Tuning a minibinder against a fungal transthyretin-like domain

The starting design is a 67-residue minibinder that sits against its target strand to strand, with hydrophobic side chains packed between the paired edges. The target is a transthyretin/hydroxyisourate hydrolase domain-containing protein from Agaricomycotina, possibly just one domain of it.

Target sequence: MSKSPITCHVLDSSIGRPASGVAIRLQQLEVSTATDGLEIFHPLATGYTNSDGRCLDLLPSVGSEEEKTEKTALQAGQTYKIIFKTKEYFEQNNRTSFYPWVEVSQTYL

Starting binder: MLYLEADDFDQVIYDEAESNRVTVRRGNVTVSHESLERGARVVFLRRGVFLLEAEDGSDALVIEIDI

Backbone model:
Amino acid sequence: MSKSPITCHVLDSSIGRPASGVAIRLQQLEVSTATDGLEIFHPLATGYTNSDGRCLDLLPSVGSEEEKTEKTALQAGQTYKIIFKTKEYFEQNNRTSFYPWVEVSQTYL
Amino acid sequence: MLYLEADDFDQVIYDEAESNRVTVRRGNVTVSHESLERGARVVFLRRGVFLLEAEDGSDALVIEIDI
Repeated sequence: MSKSPITCHVLDSSIGRPASGVAIRLQQLEVSTATDGLEIFHPLATGYTNSDGRCLDLLPSVGSEEEKTEKTALQAGQTYKIIFKTKEYFEQNNRTSFYPWVEVSQTYL
Repeated sequence: MLYLEADDFDQVIYDEAESNRVTVRRGNVTVSHESLERGARVVFLRRGVFLLEAEDGSDALVIEIDI
């Protein structure tokens, strides 16, 4: 069975355990002109890391009927942003956090 | 304020005018965060895997993205 075309794994290395319950937001970036362009991010999915620190079901599985119906297949040349709600994770565990969230952007080849 | 090790970075962009947001870029991957008063470190371990931590080593996360 295929899995989501985007998956994540988060380890809480300060305590040596998977980071369970990290909220994740996935967006697709509309690329603007490089000089003064406004970046617009279109929401695609939300999820959470599981007890193993993994988020494996962010989007419908590759080749599934849901992928076709919801039109969630990744497109070459498009930029995707993944947001990790890291502050919320630490606060849920009674810890403070340096980062309010983490954003990772990547262009799909 | 914000401390970055740039050993594996292609580009480090500071945006002090927009709330001390720091964008670190390596290849096709960009990591952005708003800095806090504590120092921070971002280390690219390999493609799609990076370590985020406060300067004192607390609150460390290893994040892997497979796309």

Binder strand 3 pairs its backbone with target Glu103 and Ser105, while strand 6 pairs with target Thr7, His9 and Leu11. Binder Phe50, Leu52, Leu61, Ile63 and Ile65 cover a greasy target surface that includes Val10, Phe84, Tyr99, Val102 and Val104. All structures and outcomes here come from computational prediction of the interface, not from measurement. Each mutant carries changes to the binder and is compared with the incumbent, the best design so far.

The first mutant combines p.Val42Ala, p.Ala60Asp and p.Ile67Gln. Val42 grazes target Tyr99, Ala60 makes backbone hydrogen bonds with target Ser13 and Ser14, and Ile67 nestles among target Ile6, Leu74, Tyr80, Gln106 and Tyr108. The set is predicted to be harmful. No reliable binding pose emerges, so the cause is uncertain, though aspartate may fit poorly in such a closely paired loop.

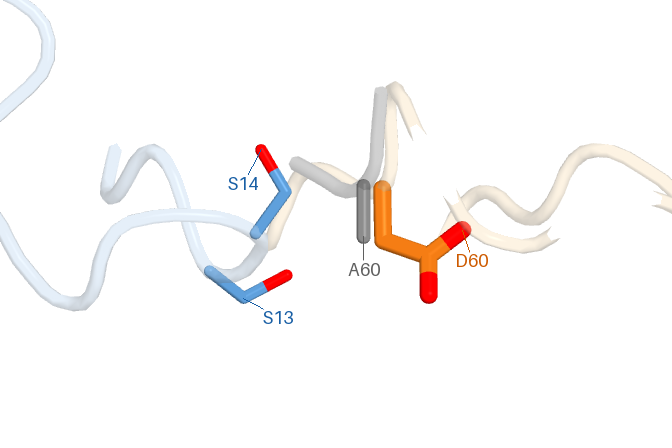
The p.Ala60Asp change beside target Ser13 and Ser14, with the old side chain gray, the new one orange and target residues blue. In every panel, a dashed line is a polar contact in that particular model; a bond that most other predictions lack is treated as absent in the text.

Next come p.Arg38Tyr, p.Leu52Ala and p.Ile63Leu. On the target, Arg38 brushes Phe98, Leu52 rests against Tyr99 and Val102, and Ile63 meets Val10 and Phe84. This mutant is predicted to be harmful, and its placement is unclear. Alanine probably leaves a hollow at 52, while leucine's different branching may not suit 63.

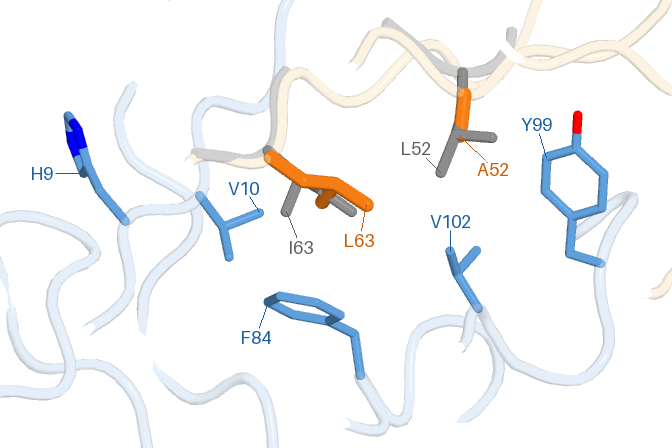
The p.Ile63Leu and p.Leu52Ala changes with target Val10, Phe84, Tyr99 and Val102.

The pair p.Val29Asn and p.Leu52Ser alters a valine lying against target Gln106 and the leucine covering target Tyr99 and Val102. Together they are predicted to be harmful, with no convincing complex. Both put polar groups where hydrocarbon did the packing, a plausible cost.

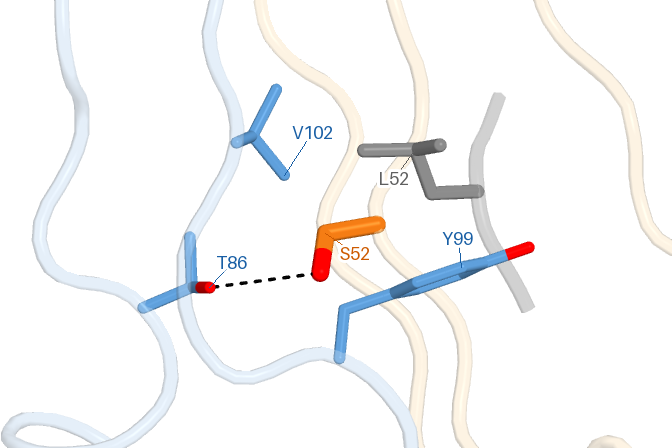
The p.Leu52Ser change near target Thr86, Tyr99 and Val102.

With p.Glu53Thr and p.Asp66Pro, the residues replaced are a glutamate that hardly reaches target Tyr99 and an aspartate whose backbone pairs with target Thr7. The combination is predicted to be harmful. There is no dependable pose to inspect, but proline is the natural suspect because it lacks the amide hydrogen used in strand pairing.

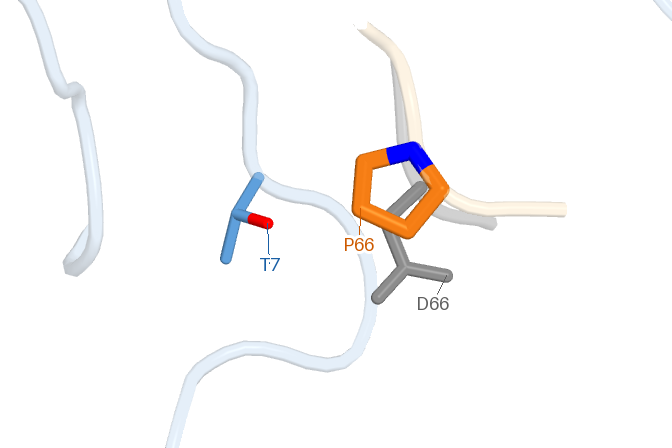
The p.Asp66Pro change opposite target Thr7.

Another mutant carries p.Ala40Val and p.Ile67Arg. Ala40 lies against target Phe98 and Tyr99, and Ile67 occupies the patch around target Ile6 and Tyr108. These changes are predicted to be harmful and leave the docking unresolved. Both add bulk, so crowding at either site is possible.

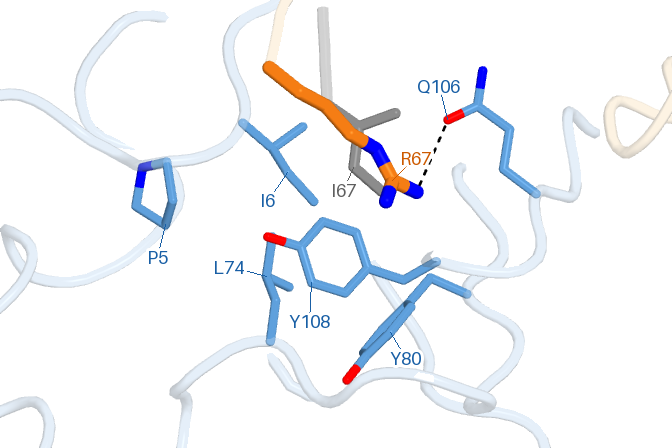
The p.Ile67Arg change among target Ile6, Leu74, Tyr80, Gln106 and Tyr108.

Now take p.Glu34Asp, p.Ala60Leu and p.Glu64Val. Glu34 leans on target Pro100 and Trp101, Ala60 adjoins target Ser13 and Ser14, and Glu64 pairs with the backbone of target His9. The trio is predicted to be harmful, without a trustworthy pose. A second larger residue at 60 hints at limited room, although the other changes could be responsible.

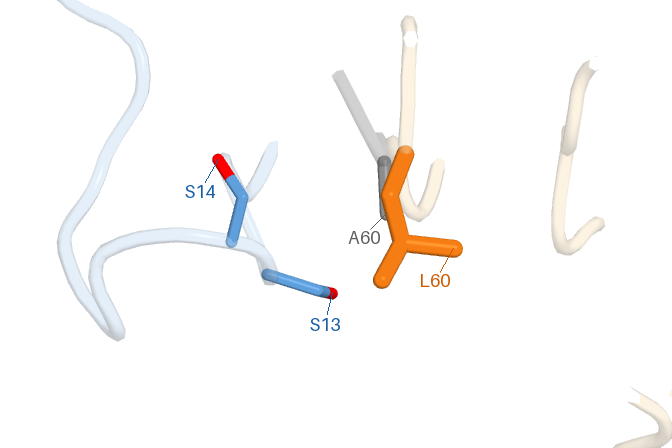
The p.Ala60Leu change beside target Ser13 and Ser14.

The next set is p.Arg21Lys, p.Ala40Glu and p.Ile63Leu. Arg21 has no lasting target contact, Ala40 touches target Phe98 and Tyr99, and Ile63 touches target Val10 and Phe84. It is predicted to be harmful, and the binder finds no clear seat. A charge against the aromatic rings, or the reshaped side chain at 63, could explain this.

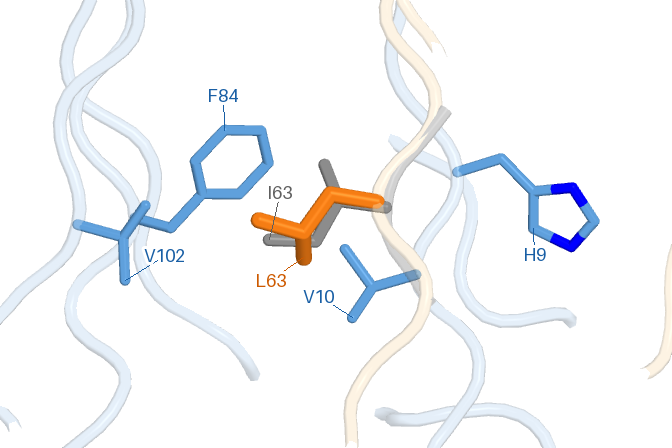
The p.Ile63Leu change with target His9, Val10, Phe84 and Val102.

Toward the binder's C terminus, p.Ile63Arg, p.Glu64Lys and p.Ile67Leu replace residues that meet the target at Val10 and Phe84, at His9, and around Ile6, respectively. The result is predicted to be harmful. No credible complex forms, and burying arginine's charge in the hydrophobic layer seems the likeliest problem.

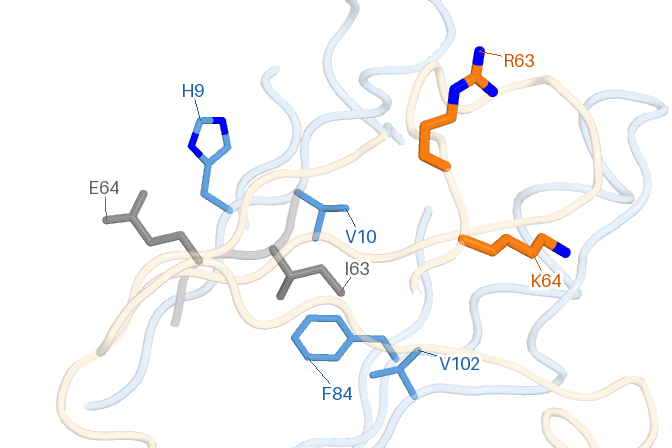
The p.Ile63Arg and p.Glu64Lys changes, laid onto the incumbent's pose, near target His9, Val10, Phe84 and Val102.

In the mutant with p.Ala54Lys, p.Ile63Val and p.Ile65Val, the original Ala54 skims target Phe98, Ile63 covers target Val10 and Phe84, and Ile65 contacts target Ile82, Phe84 and Val104. This is predicted to be harmful, with the binding mode undetermined. Trimming neighboring isoleucines together might loosen the packing, or lysine might be awkward at 54.

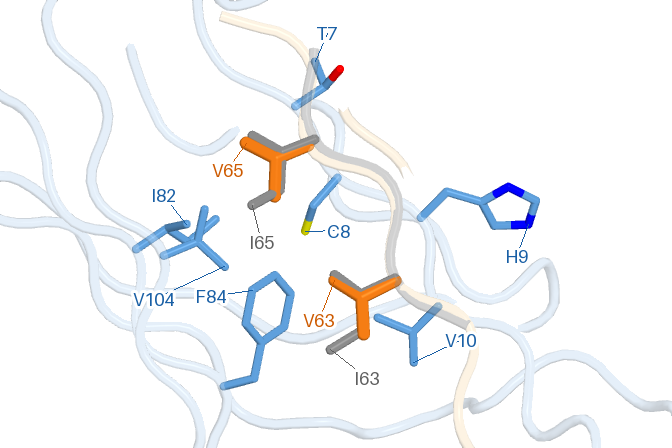
The p.Ile65Val and p.Ile63Val changes facing target Val10, Ile82, Phe84 and Val104.

Then come p.Ser32Arg, p.Leu52His and p.Ile65Val. Ser32 pairs with target Glu103, Leu52 sits on target Tyr99 and Val102, and Ile65 on target Ile82, Phe84 and Val104. The three are predicted to be harmful and yield no settled pose. Histidine's polar ring may be a poor substitute for an aliphatic side chain at 52.

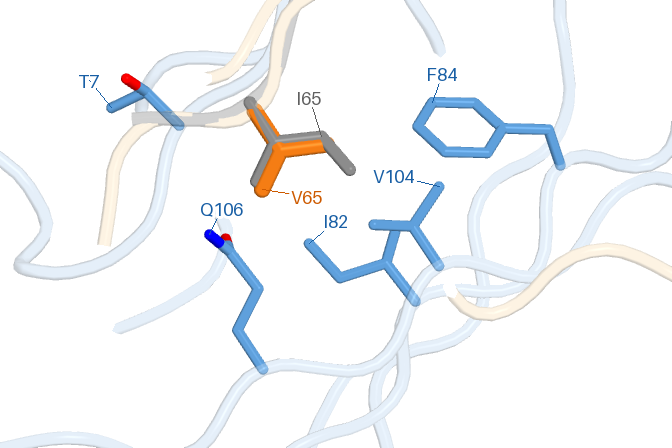
The p.Ile65Val change with target Ile82, Phe84 and Val104.

The changes p.Leu36Lys and p.Phe50Leu affect a leucine just within reach of target Phe98 and a ring pressed against target Val104. They are predicted to be harmful. The model cannot place this binder with confidence, and lost hydrophobic surface at either position may be why.

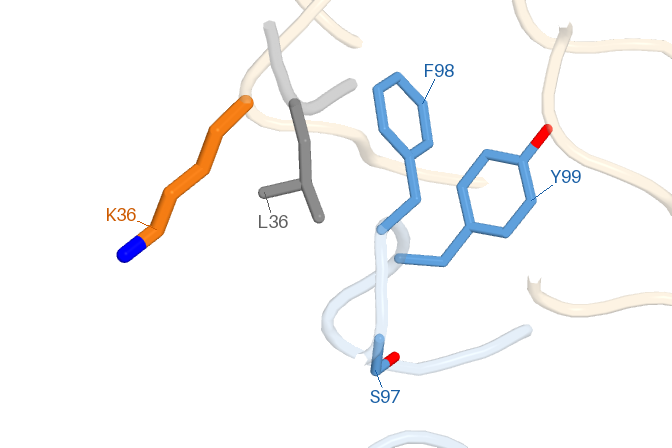
The p.Leu36Lys change near target Ser97, Phe98 and Tyr99.

Next are p.Glu37Lys, p.Leu52Ile and p.Ile65Val. Glu37 scarcely meets target Phe98, Leu52 covers target Tyr99 and Val102, and Ile65 covers target Ile82, Phe84 and Val104. This mutant is predicted to be helpful and becomes the incumbent. Ile52 and Val65 keep those partners, Lys37 lies against target Phe98, and binder Leu36 gains a backbone hydrogen bond to the same residue, while binder Ile67 loses target Leu74. A closer hold on the target's Phe98 loop may explain the gain, though no change is isolated. Valine is evidently acceptable at 65 here, which shifts suspicion toward its companions in earlier mutants.

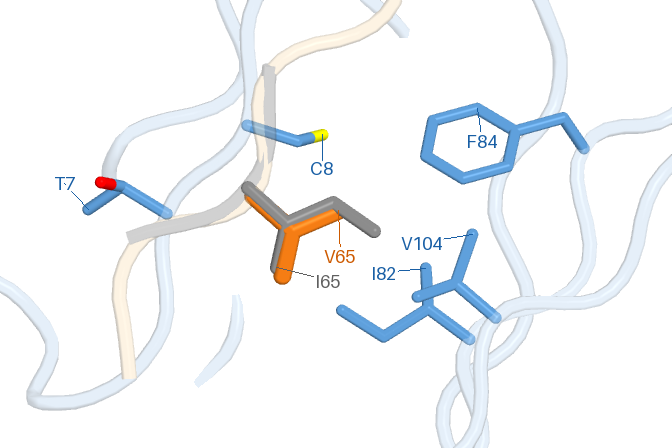
The p.Ile65Val change among target Thr7, Cys8, Ile82, Phe84 and Val104.

On that background come p.His33Phe and p.Glu34Arg. In the incumbent, His33 touches target Val102, and Glu34 rests on target Pro100 and Trp101. The pair is predicted to be very helpful, and both are carried forward. The new side chains keep the same partners. Elsewhere, binder Ala60 settles against target Ser13, while binder Asp59 and Ile67 lose target Phe90 and Tyr108, respectively. The contacts alone do not explain so large a gain. Phenylalanine may suit the greasy valine better, and arginine may favor the tryptophan ring and the nearby negative charge of target Glu103.

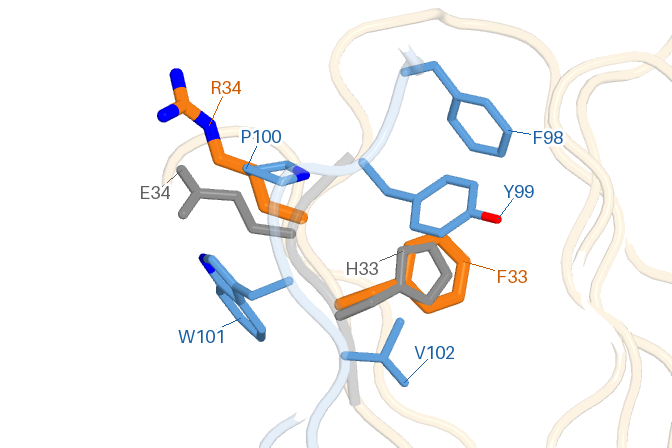
The p.Glu34Arg and p.His33Phe changes along target Pro100, Trp101 and Val102.

The following mutant has p.Leu61Tyr and p.Ile63Ser. Leu61 is surrounded by target Val10, Asp12, Thr86, Phe90 and Tyr99, and Ile63 now meets target Phe84 and Val102. It is predicted to be severely harmful. Tyr61 makes a backbone hydrogen bond to target Ser13 but gives up target Val10 and Asp12. Ser63 loses target Val102, and binder Val65 loses target Phe84. A bulky ring beside a small polar residue probably spoils the fit of the hydrophobic layer.

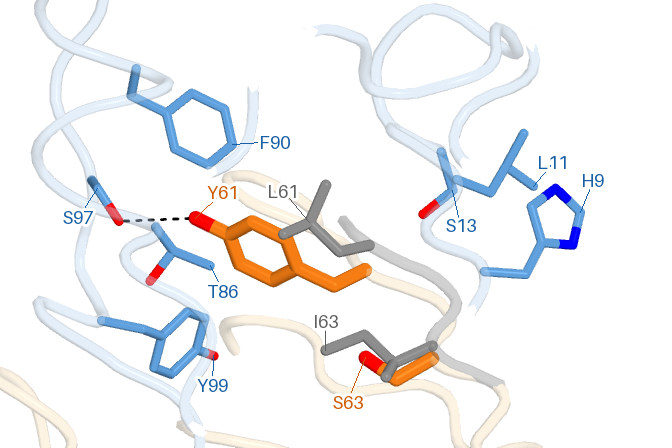
The p.Leu61Tyr and p.Ile63Ser changes with target Ser13, Thr86, Phe90 and Tyr99.

Consider next p.Val42Leu, p.Asp66Ser and p.Ile67Asn. Val42 has no persistent target contact, Asp66 pairs with target Thr7 and forms a salt bridge with target Lys3, and Ile67 by now touches only target Ile6 and Gln106. Predicted to be helpful, all three join the incumbent. Leu42 stays off the interface, and Ser66 keeps the backbone pairing without the salt bridge. Asn67 still touches target Ile6 and hydrogen bonds to target Gln106. Binder Asp59 and Ala60 gain backbone hydrogen bonds to target Ser14, while binder Ile52 and Leu61 lose target Val102 and Thr86, respectively. A short amide may suit a terminus that has already shed some hydrophobic contacts, but the credit cannot be divided.

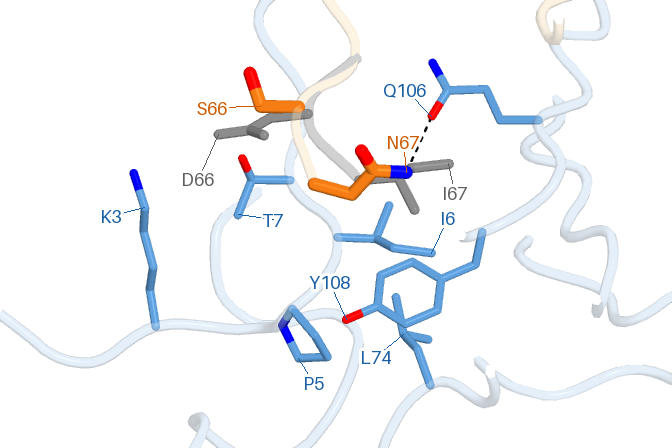
The p.Ile67Asn and p.Asp66Ser changes near target Lys3, Ile6, Thr7 and Gln106.

Another set is p.Arg34Glu, p.Leu36His and p.Leu61Met. On the target, Arg34 contacts Pro100 and Trp101, Leu36 holds Phe98 and Pro100, and Leu61 meets Val10, Asp12, Phe90 and Tyr99. This is predicted to be strongly harmful. Glu34 and His36 keep their partners, and Glu34 even adds a hydrogen bond to target Trp101. Met61 trades target Asp12 for Thr86 and Tyr89, while binder Phe50 and Ile52 lose target Val102 and Phe98, respectively. The charge reversal, the disturbed packing or both may be at fault.

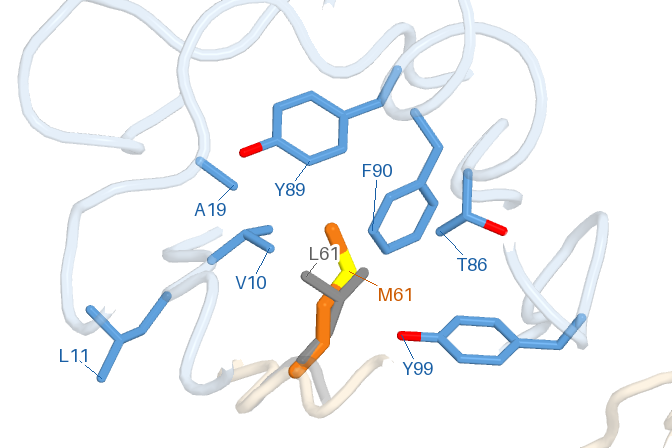
The p.Leu61Met change among target Val10, Thr86, Tyr89, Phe90 and Tyr99.

A different mutant joins p.Arg34Glu with p.Asp59Ala and p.Asn67Asp. Arg34 lies on target Pro100 and Trp101, Asp59 touches target Ser97 and hydrogen bonds with target Ser14, Phe98 and Tyr99, and Asn67 meets target Ile6 and Gln106. The combination is predicted to be very harmful. Glu34 again bonds to target Trp101, and Asp67 switches to target Tyr108. Ala59 touches target Phe90 but keeps only the bond to target Tyr99. Losing the aspartate's network is a plausible cost, and a second large setback involving Glu34 supports a preference for arginine without proving it.

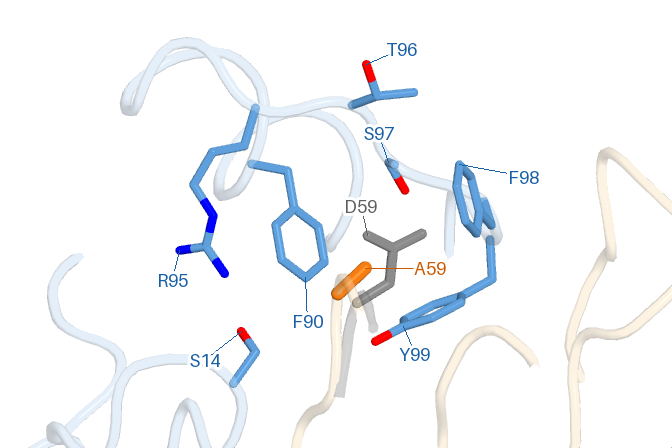
The p.Asp59Ala change near target Ser14, Phe90, Ser97, Phe98 and Tyr99.

With p.Glu16Pro and p.Ser35Ala, the changes fall on a loop glutamate with no regular target partner and a serine that only brushes target Phe98. They are predicted to be harmful. Neither new residue gains a contact, so the local picture offers no explanation. Binder Asp59 and Ala60 do lose backbone hydrogen bonds to target Ser14, suggesting an indirect effect.

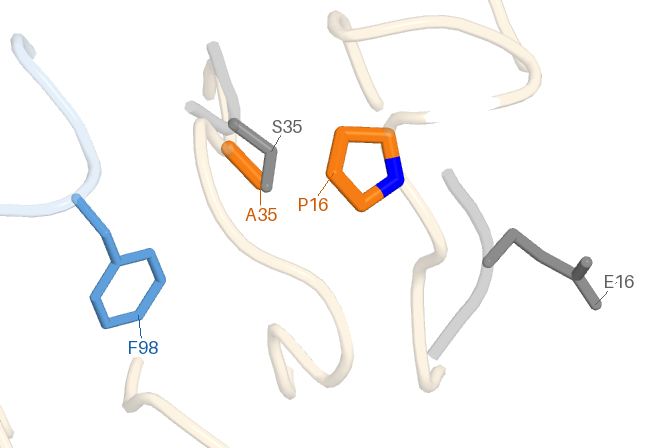
The p.Ser35Ala and p.Glu16Pro changes, with target Phe98.

Along strand 3, p.Thr30Val, p.Ser32Met and p.Phe33Met replace the residues paired with target Ser105 and Glu103 and the ring on target Val102. This mutant is predicted to be highly harmful, and no reliable pose remains. Losing the ring, or the small polar side chains beside it, may unsettle the strand pairing.

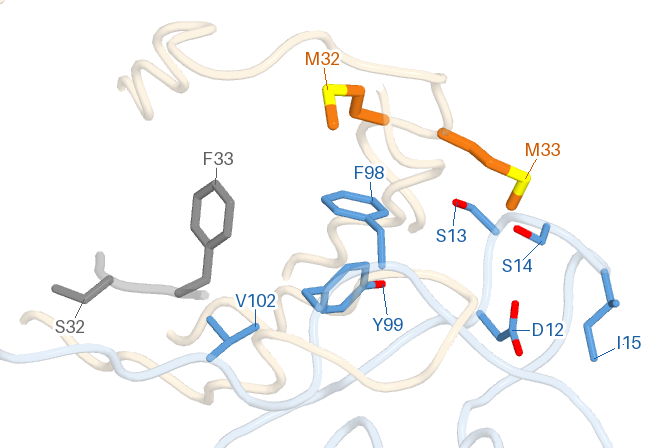
The p.Ser32Met and p.Phe33Met changes, laid onto the incumbent's pose, with target Phe98, Tyr99 and Val102.

The best design overall carries p.His33Phe, p.Glu34Arg, p.Glu37Lys, p.Val42Leu, p.Leu52Ile, p.Ile65Val, p.Asp66Ser and p.Ile67Asn. It is predicted to be far better than the start, with a confidently modelled interface.

Final binder: MLYLEADDFDQVIYDEAESNRVTVRRGNVTVSFRSLKRGARLVFLRRGVFLIEAEDGSDALVIEVSN

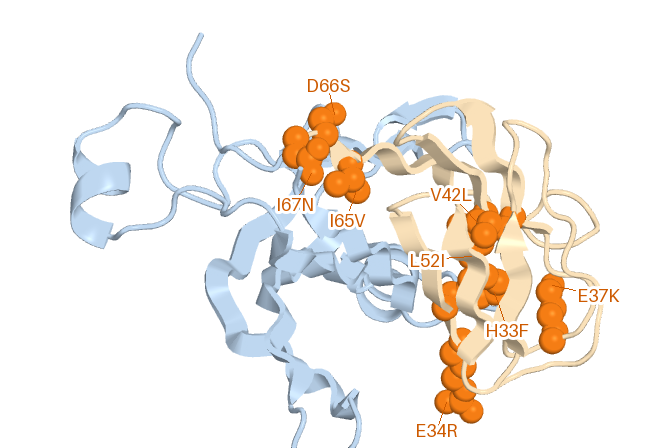
The whole final complex, with the target pale blue, the binder pale orange and side chains that differ from the start as orange spheres.

For this target, the predictions favor a binder that pairs backbones along two edges, through positions 28, 30 and 32 on one side and 60, 62, 64 and 66 on the other. Between them, they favor a closely fitted hydrophobic layer, with phenylalanine at 33 and 50 and branched aliphatic residues at 52, 61, 63 and 65. Around the target's Phe98 to Trp101 segment, the preferred binder has arginine at 34, leucine at 36, lysine at 37 and a hydrogen-bonding aspartate at 59. It stays small at 40 and 60, and asparagine at 67 can reach target Gln106.

Because every mutant bundles several changes, the warnings are inferences too. The predictions argue against small or polar residues at 52, departures from leucine at 61 or isoleucine at 63, acidic residues at 34, extra bulk at 40 or 60, and proline in a pairing strand.